Nanobody mutations against endonuclease V

The target is endonuclease V from the TACK group: MTLSEVKGSFSIERLHEAQLLLSKKVILEDMLPTKIRYIAGVDVAYGRNDWAIGAVAVMDYDSLNLVEAQTAWRKVTFPYIPTLLAFREVPPAVLCYKKLRSQPDVLLVDGHGRAHPYRCGFASHLGVVLGKPTIGVAKSRLIGEVENFEGDFAYLKHNGEIIGAVVRILPARKPVYVSVGHMVSLETALRIVKHCTKYSNSPEPLRKAHQIASKEKRKNQTSFKF

The starting binder is a nanobody, numbered sequentially along its chain: QVQLQESGGGLEQPGGSLRLSCATSGVISNALLLGWYRQAPGKQRELVATFDMGILTLYADFVEGRFTISRDNAKNTVYLQMNGLRPEDTAVYYCHALVPRPREREEEDYWGQGTQVTVSS

In silico complex, binder last:
């Protein structure tokens, strides 16, 4: 019981049941344009006093130049639990998305999609809420076993199902864990991540979203008022 | 303190309709789940429909498009419109809220007293 707090176990079960229902809404087929014009990175950082800072970086797909950046602050009301990250991070991400003037064709989300015990990680949850194609890109494994690498990637399997892939396009850098969020196939997700990889295995839209979140966090640590 | 009070239950014939209401009081703006469960005699309480973080509506598979959850924030009320009722829908229906309590760093489930729905066979 050390991994599961007795006090929260009953409520956690209800949230996991909700995740299972939500996972049935996930679409695993490509529902994005063949020619991608805009791609967004989505990240959430944390400041003082339980504040979350959502950040969205919209980039031109071909050039990987920044087109638009948005941030949004939201009070965190839910503790960190690895399988329930979406309940902390979907609200600030949605607020950021709603501020966008440009329309991204696909979002890279800092977190897992289907590579999740209930097949509904943050990227899948966000994708269903927005009705937009999403791809999860995480820095660490949540579940699954890594198969042998075939070039740049290795499939990640759980209970006989392919749930994502470990990607190391730059072998000297830390790999990332790519999984479908919503409205995209795994094959297309891997191609998009490879296209966006320049300086690390973390794709450029997510690197930029992280920079934007970090900058916003530092500004508010100097006691600016909203 | 969150309080939930259901109404609108009753007796219906198969194929009939009922609208359940849940009056809410207290701070529920940050509820993670807000919706309806049911419990038939001798069975475990089961999810019927819920709002997910106030954004998505989620339904159990057995609903099969027959029920619709909605809310009126001005009235602090959550509704369950039940159409195409079947004898197996007979149960006590409970309004439910799962509310994080940041100060106590915990989550808490809140339940109403329940309203009986009976569908004749």
């Amino acid at each position: 019981m050390t991994l599961s707090e007795v006090k929260g176990s009953f409520s956690i079960e209800r949230l996991h049941e909700a995740q299972l229902l939500l996972s049935k809404k996930v679409i695993l087929e490509d529902m994005l344009p063949t020619k991608i014009r805009y791609i967004a990175g989505v990240d959430v950082a944390y400041g003082r006093n339980d504040w979350a800072i959502g950040a969205v970086a919209v980039m031109d797909y071909d050039s990987l130049n920044l087109v638009e950046a948005q941030t949004a602050w939201r009070k965190v009301t839910f503790p960190y639990i690895p399988t329930l990250l979406a309940f902390r991070e979907v609200p600030p991400a949605v607020l950021c998305y709603k501020k966008l003037r440009s329309q991204p064709d696909v979002l890279l989300v800092d977190g897992h999609g289907r590579a999740h015990p209930y097949r509904c990680g943050f990227a899948s949850h966000l994708g269903v809420v927005l009705g937009k194609p999403t791809i999860g890109v995480a820095k660490s494994r949540l579940i699954g076993e890594v198969e042998n690498f075939e070039g740049d990637f290795a499939y990640l399997k759980h209970n006989g199902e392919i749930i994502g892939a470990v990607v190391r396009i730059l072998p000297a850098r830390k790999p990332v864990y790519v999984s479908v969020g919503h409205m995209v196939s795994l094959e297309t997700a891997l191609r998009i991540v490879k296209h966006c990889t320049k300086y690390s295995n973390s794709p450029e839209p997510l690197r930029k979203a992280h920079q934007i979140a970090s900058k916003e966090k530092r500004k508010n640590q100097t006691s600016f008022k909203f | 303190q969150v309080q939930l009070q259901e109404s609108g239950g009753g007796l219906e014939q198969p194929g009939g309709s009922l609208r359940l209401s849940c009056a809410t009081s207290g701070v529920i703006s940050n509820a993670l789940l807000l919706g309806w469960y049911r419990q038939a005699p001798g069975k475990q309480r089961e999810l019927v429909a819920t709002f997910d973080m106030g954004i998505l509506t989620l339904y159990a598979d057995f609903v099969e498009g027959r029920f619709t959850i909605s809310r009126d924030n001005a009235k602090n009320t959550v509704y369950l419109q039940m159409n195409g009722l079947r004898p197996e829908d007979t149960a006590v229906y409970y309004c439910h809220a799962l509310v994080p309590r940041p100060r106590e760093r915990e989550e808490e489930d809140y339940w109403g007293q329940g309203t009986q729905v009976t569908v004749s066979s």

All structures and outcomes here are computer predictions, and none was measured in a laboratory.

Round 1. The mutation M53G removes a side chain from the binder's CDR2, where methionine lies against the target's helical residues F87, V90, P91 and H125. The variant is a far poorer predicted binder than the starting design, which remains the baseline. With glycine, the model cannot place the nanobody on the target reliably. Glycine leaves nothing to cover this largely nonpolar patch and also loosens the backbone, so the methionine is probably serving as an anchor.

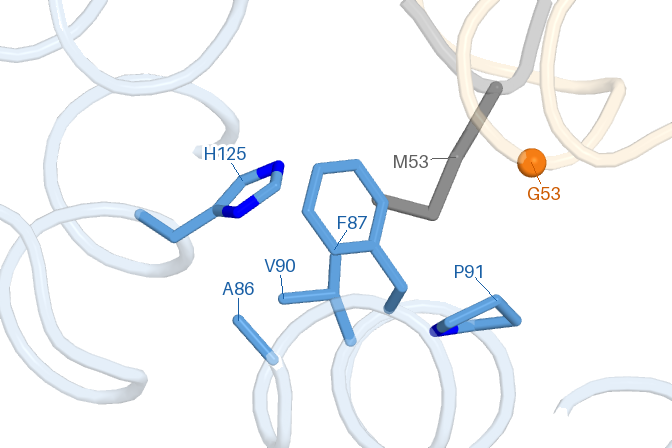
M53G is shown with target A86, F87, V90, P91 and H125, with the old side chain in gray, the new one in orange and the target's residues in blue. Dashes in these pictures mark polar contacts in a single prediction; the discussion ignores those that don't recur across predictions.

Round 2. M53L replaces the same methionine, which touches target F87, V90, P91 and H125, with a branched hydrocarbon side chain. The change is predicted to improve binding, and the variant becomes the baseline. Leucine keeps F87, V90 and P91 but gives up H125. Elsewhere on the binder, Y37 gains a hydrogen bond to target E17, H96 meets target R14 and L98 meets target L15, while E107 leaves target F78. Leucine may suit the patch because it covers the nonpolar part with less flexibility to lose than methionine, though the other shifts could also contribute.

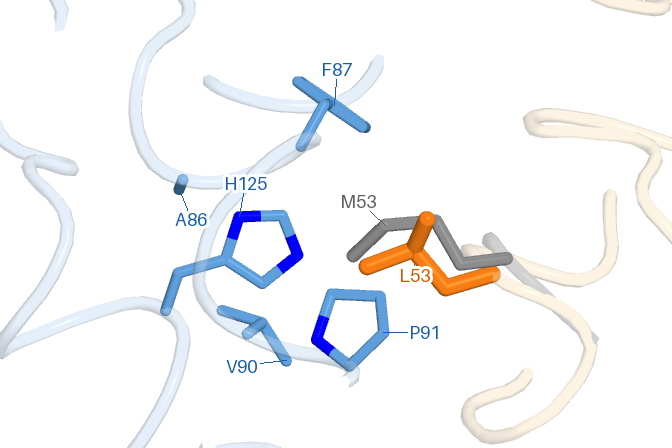
M53L is shown beside target A86, F87, V90, P91 and H125.

Round 3. L58M alters a CDR2 leucine that rests on A18, L21 and L22, along one face of a target helix. The calculation strongly disfavors it, and the baseline is unchanged. Methionine still reaches A18 and L22 but loses L21. The two side chains are similar in size and hydrophobicity, which suggests that shape matters here: a forked tip can span neighboring helix residues in a way that an unbranched chain may not.

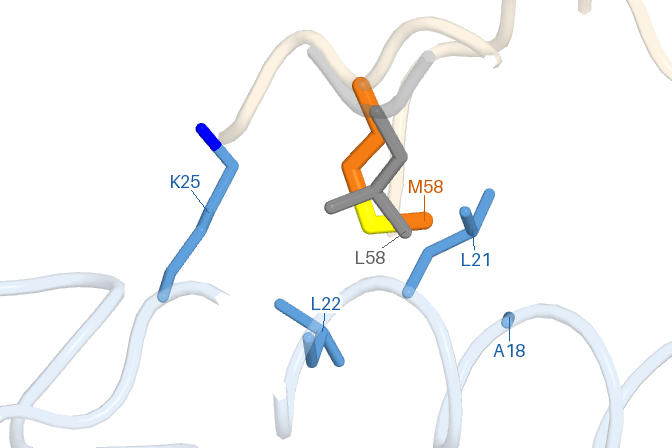
L58M is shown with target A18, L21, L22 and K25.

Round 4. Two mutations are made together, L58F in CDR2 and E106Q in CDR3. In the baseline, L58 contacts target A18, L21 and L22, and E106 lies against K7 in a target loop. The pair underperforms badly in silico and is dropped. No dependable arrangement of the complex emerges. The aromatic ring might crowd the helix, or the neutral glutamine might forfeit an attraction to the lysine, but this round cannot separate the two effects.

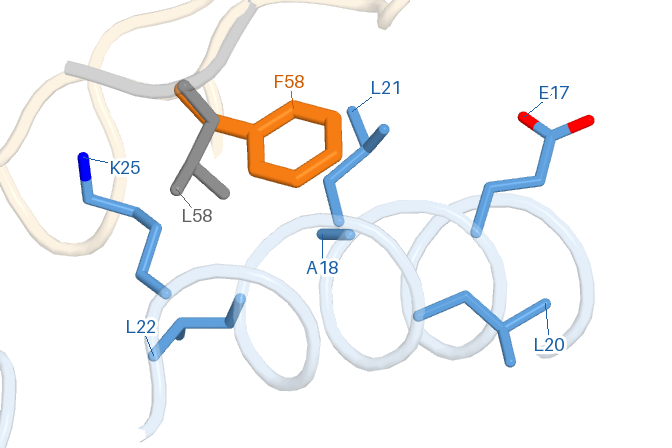
L58F is shown near target E17, A18, L20, L21, L22 and K25, with the variant laid onto the earlier design's pose.

Round 5. L58V shortens the binder side chain that spans target A18, L21 and L22. It is predicted to impair binding severely, so leucine stays. Valine touches only L21. The binder's framework also loses ground, as Y37 gives up its hydrogen bond to target E17, L47 leaves target L21 and H96 leaves target R14. Valine branches close to the backbone and probably lacks the reach to seat this part of the nanobody on the helix.

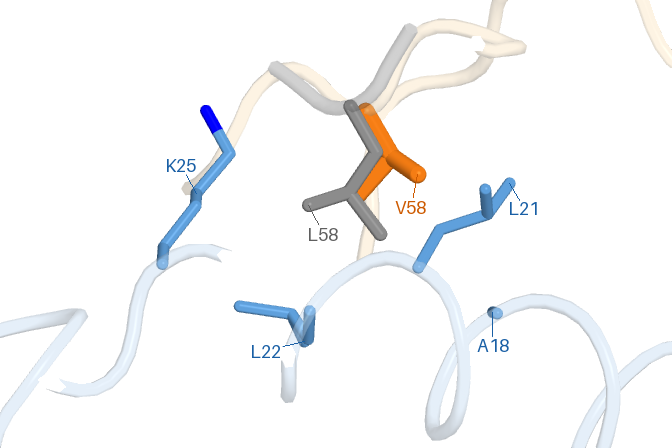
L58V is shown alongside target A18, L21, L22 and K25.

Round 6. E106S puts a small, neutral side chain in place of the CDR3 glutamate next to target K7. Predicted binding is essentially unchanged, and the baseline keeps its glutamate. The serine only grazes target P79. Since both the negative charge and the K7 contact can go at no evident cost, this position appears to contribute little.

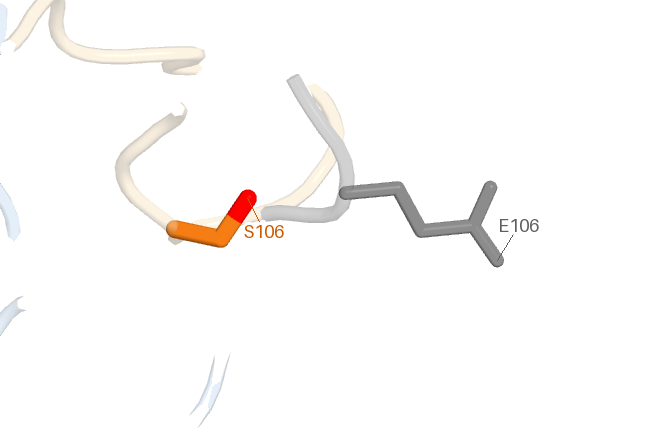
E106S is shown with the old binder laid onto the new pose and no target residue close enough to be drawn.

Round 7. L58F is now made alone, replacing the binder leucine that lies on target A18, L21 and L22. This variant is a much poorer predicted binder and is set aside. The model again finds no trustworthy placement. Phenylalanine is therefore enough to produce a loss like that of round 4, without E106Q. A rigid, flat ring is probably too bulky for the space that leucine occupies.

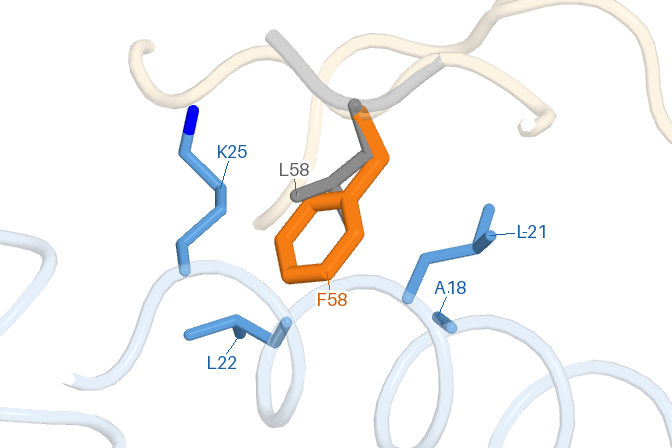
L58F is shown with target A18, L21, L22 and K25, the variant being laid onto the earlier design's pose.

Round 8. E108V changes a CDR3 glutamate that only brushes target S11. The calculation has no real preference, and the mutation is not kept. Valine makes no lasting contact with the target, while binder E107 regains target F78 and binder H96 loses target R14. A hydrophobic side chain presumably offers little when it has no surface to cover.

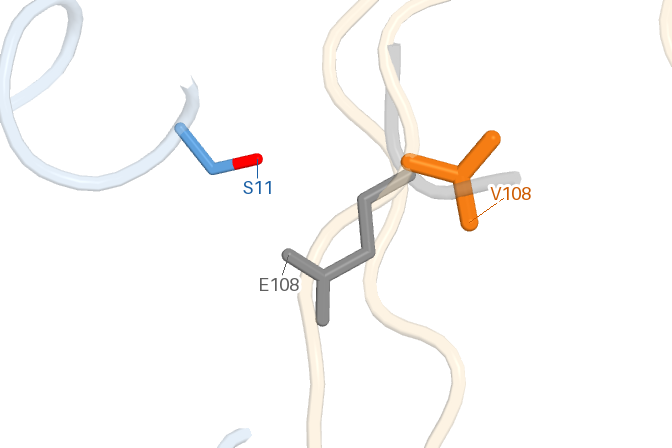
E108V is shown near target S11.

Round 9. T57Y places a large aromatic residue in CDR2, where threonine makes only glancing contact with target K25. The variant underperforms the baseline in silico and is discarded. Tyrosine finds no consistent partner on the target, and binder E107 picks up target F78. These contacts do not explain the decline.

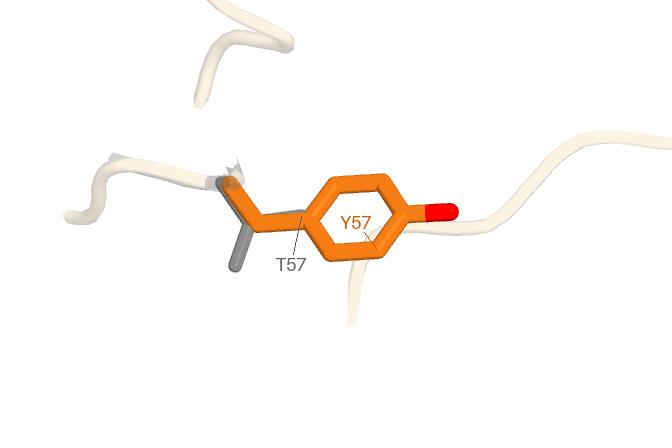
T57Y is shown with no target residue close enough to be drawn.

Round 10. I55L in CDR2 is combined with P102T in CDR3. Beforehand, I55 touches V129 on a target helix and P102 touches T77 in a target loop. The calculation favors the pair, and both mutations join M53L in the baseline. L55 keeps V129 and extends to target V94, whereas T102 has no steady partner in this model. The binder loses the Y37 hydrogen bond to target E17, along with the contacts of H96 with target R14 and L98 with target S11. Moving the branch point outward may let leucine bridge the two valines, but neither mutation is tested alone, so the credit cannot be assigned.

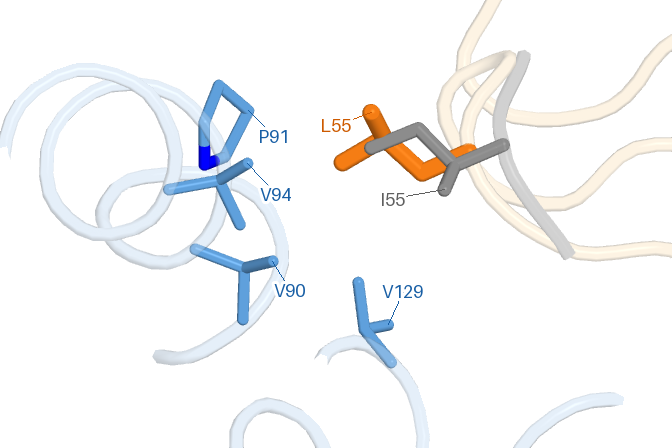
I55L is shown with target V90, P91, V94 and V129.

Round 11. The mutations are L58Y and E108R. In the current baseline, binder L58 contacts target A18, L21, L22 and K25, while binder E108 lies against target S9 and F10 and hydrogen-bonds to the F10 backbone. Together they are predicted to impair binding greatly, and neither is carried forward. The model gives no reliable complex. Tyrosine plausibly has the same problem of bulk as phenylalanine, although the charge reversal at 108 may share the blame.

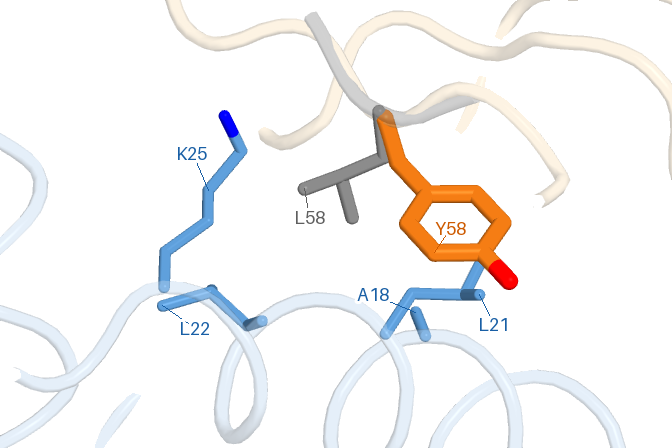
L58Y is shown near target A18, L21, L22 and K25, with the variant laid onto the earlier design's pose.

Round 12. L58V is made again, this time on the baseline containing L55 and T102, where L58 touches target A18, L21, L22 and K25. The result is a poorer predicted binder, though by less than in round 5, and leucine is retained. Valine holds L21 and L22 but misses A18 and K25. The backbone of binder T57 gains a hydrogen bond to target K25, and binder L98 returns to target S11. These contacts may soften the loss, but valine still seems too short to cover the helix face.

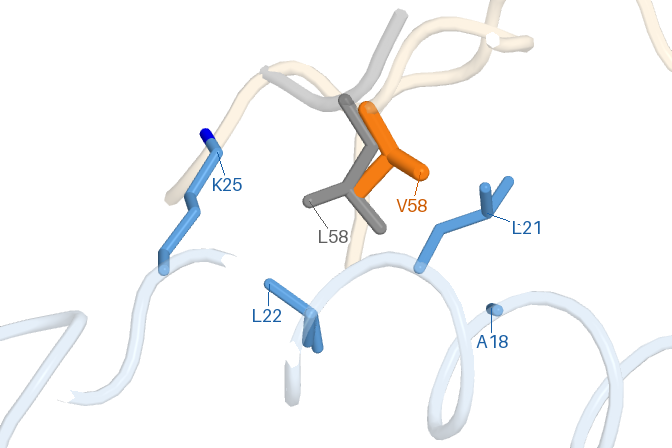
L58V is shown beside target A18, L21, L22 and K25.

Round 13. E107L replaces a CDR3 glutamate that has no stable target contact in the baseline. The variant outperforms that baseline in silico and takes its place. Leucine settles against target S11 and F78. Binder L98 also regains target S11, and binder R105 forms a salt bridge with target D50. Glutamate touched F78 in only some earlier models, and a nonpolar side chain is likely a better partner for the aromatic ring because it has no charge to shield from water. The new contact may also steady the rest of CDR3.

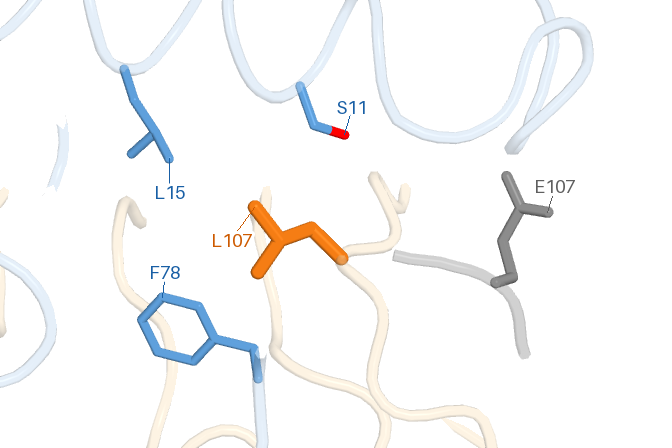
E107L is shown with target S11, L15 and F78, the old binder being laid onto the new pose.

Round 14. Y59F in CDR2 is paired with D109S in CDR3. Y59 only skims target L21, whereas D109 lies against target S11 and R14, forming a hydrogen bond with the serine and a salt bridge with the arginine. The variant is about as good a predicted binder as the baseline, which stays in place. F59 skims L21 as before. S109 loses the salt bridge but hydrogen-bonds to S11 through both side chain and backbone. Binder Y37 gains hydrogen bonds to target R14 and E17, binder L33 reaches target A18, and binder L107 loses S11. The new polar contacts may make up for the salt bridge, which appears replaceable in this combination.

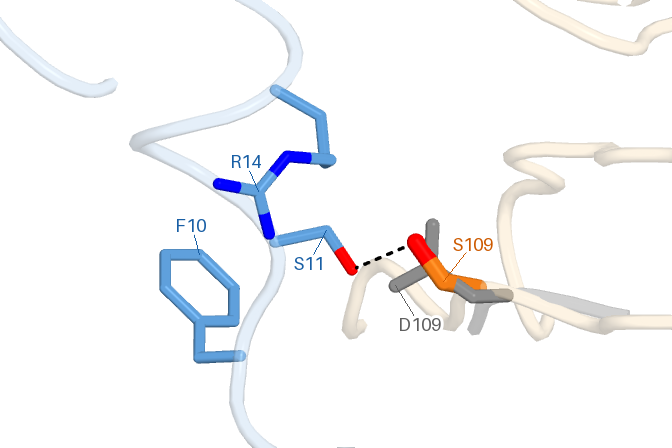
D109S is shown with target F10, S11 and R14.

Round 15. D52Y and L53N change adjacent CDR2 residues. D52 hydrogen-bonds to target H125, and L53 covers target F87, V90 and P91. The pair is heavily disfavored by the calculation and is not adopted. Y52 keeps a hydrogen bond to H125 and lies against it as well as target L22 and F87. N53, however, loses V90 and only grazes F87 and P91, and binder P100 leaves target F78. A polar amide on the nonpolar patch is a likely cause, consistent with the loss seen for glycine, but the tyrosine's bulk cannot be ruled out.

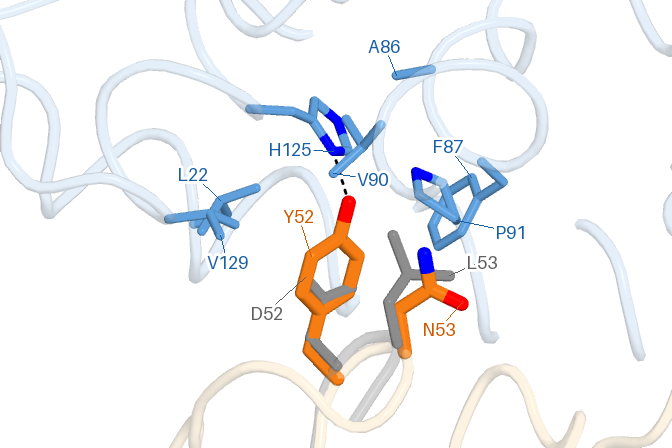
D52Y and L53N are shown with target L22, A86, F87, V90, P91, H125 and V129.

The best design overall comes from round 13 and carries M53L, I55L, P102T and E107L. It is a far better predicted binder than the starting nanobody, and its interface is modelled with confidence.

Its sequence is: QVQLQESGGGLEQPGGSLRLSCATSGVISNALLLGWYRQAPGKQRELVATFDLGLLTLYADFVEGRFTISRDNAKNTVYLQMNGLRPEDTAVYYCHALVPRTRERELEDYWGQGTQVTVSS

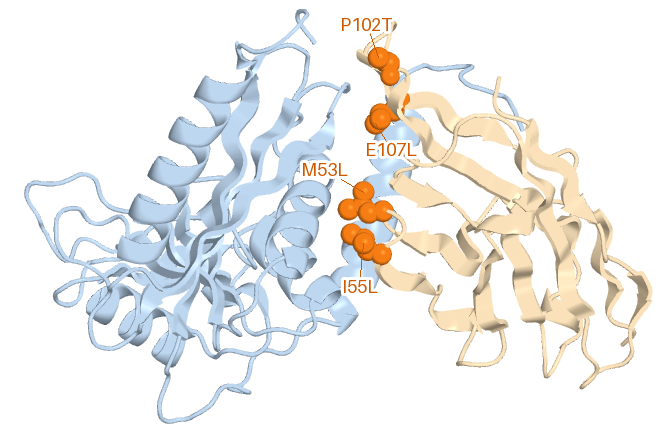
The whole final complex is shown with the target in pale blue, the binder in pale orange and the side chains that differ from the start as orange spheres.

Against this target, the predictions favor a set of CDR2 leucines fitted to nonpolar helical surfaces. Binder position 58 is the most demanding of those tested: leucine spans target A18, L21, L22 and K25, and every shorter, unbranched or aromatic replacement tried is disfavored. Position 53 needs a hydrophobic side chain on target F87, V90 and P91, with leucine preferred to methionine. Beside it, L55 covers target V94 and V129, though its benefit is seen only together with P102T, and the untested L56 covers V128 and V129. In CDR3, leucine is favored over glutamate at 107, where it joins binder L32 and P100 around target F78.

Polar contacts border these patches in the final model. Binder D52 hydrogen-bonds to target H125, and binder D61, R105, E106 and D109 form salt bridges with target K24, D50, K7 and R14, respectively. Those tested look less critical, since variants with serine at 106 or 109 score about level with their baselines. The calculations argue against departing from leucine at 58, stripping the hydrophobic side chain from 53, or introducing tyrosine at 57, and they show no gain from a nonpolar residue at 108 that fails to reach the target.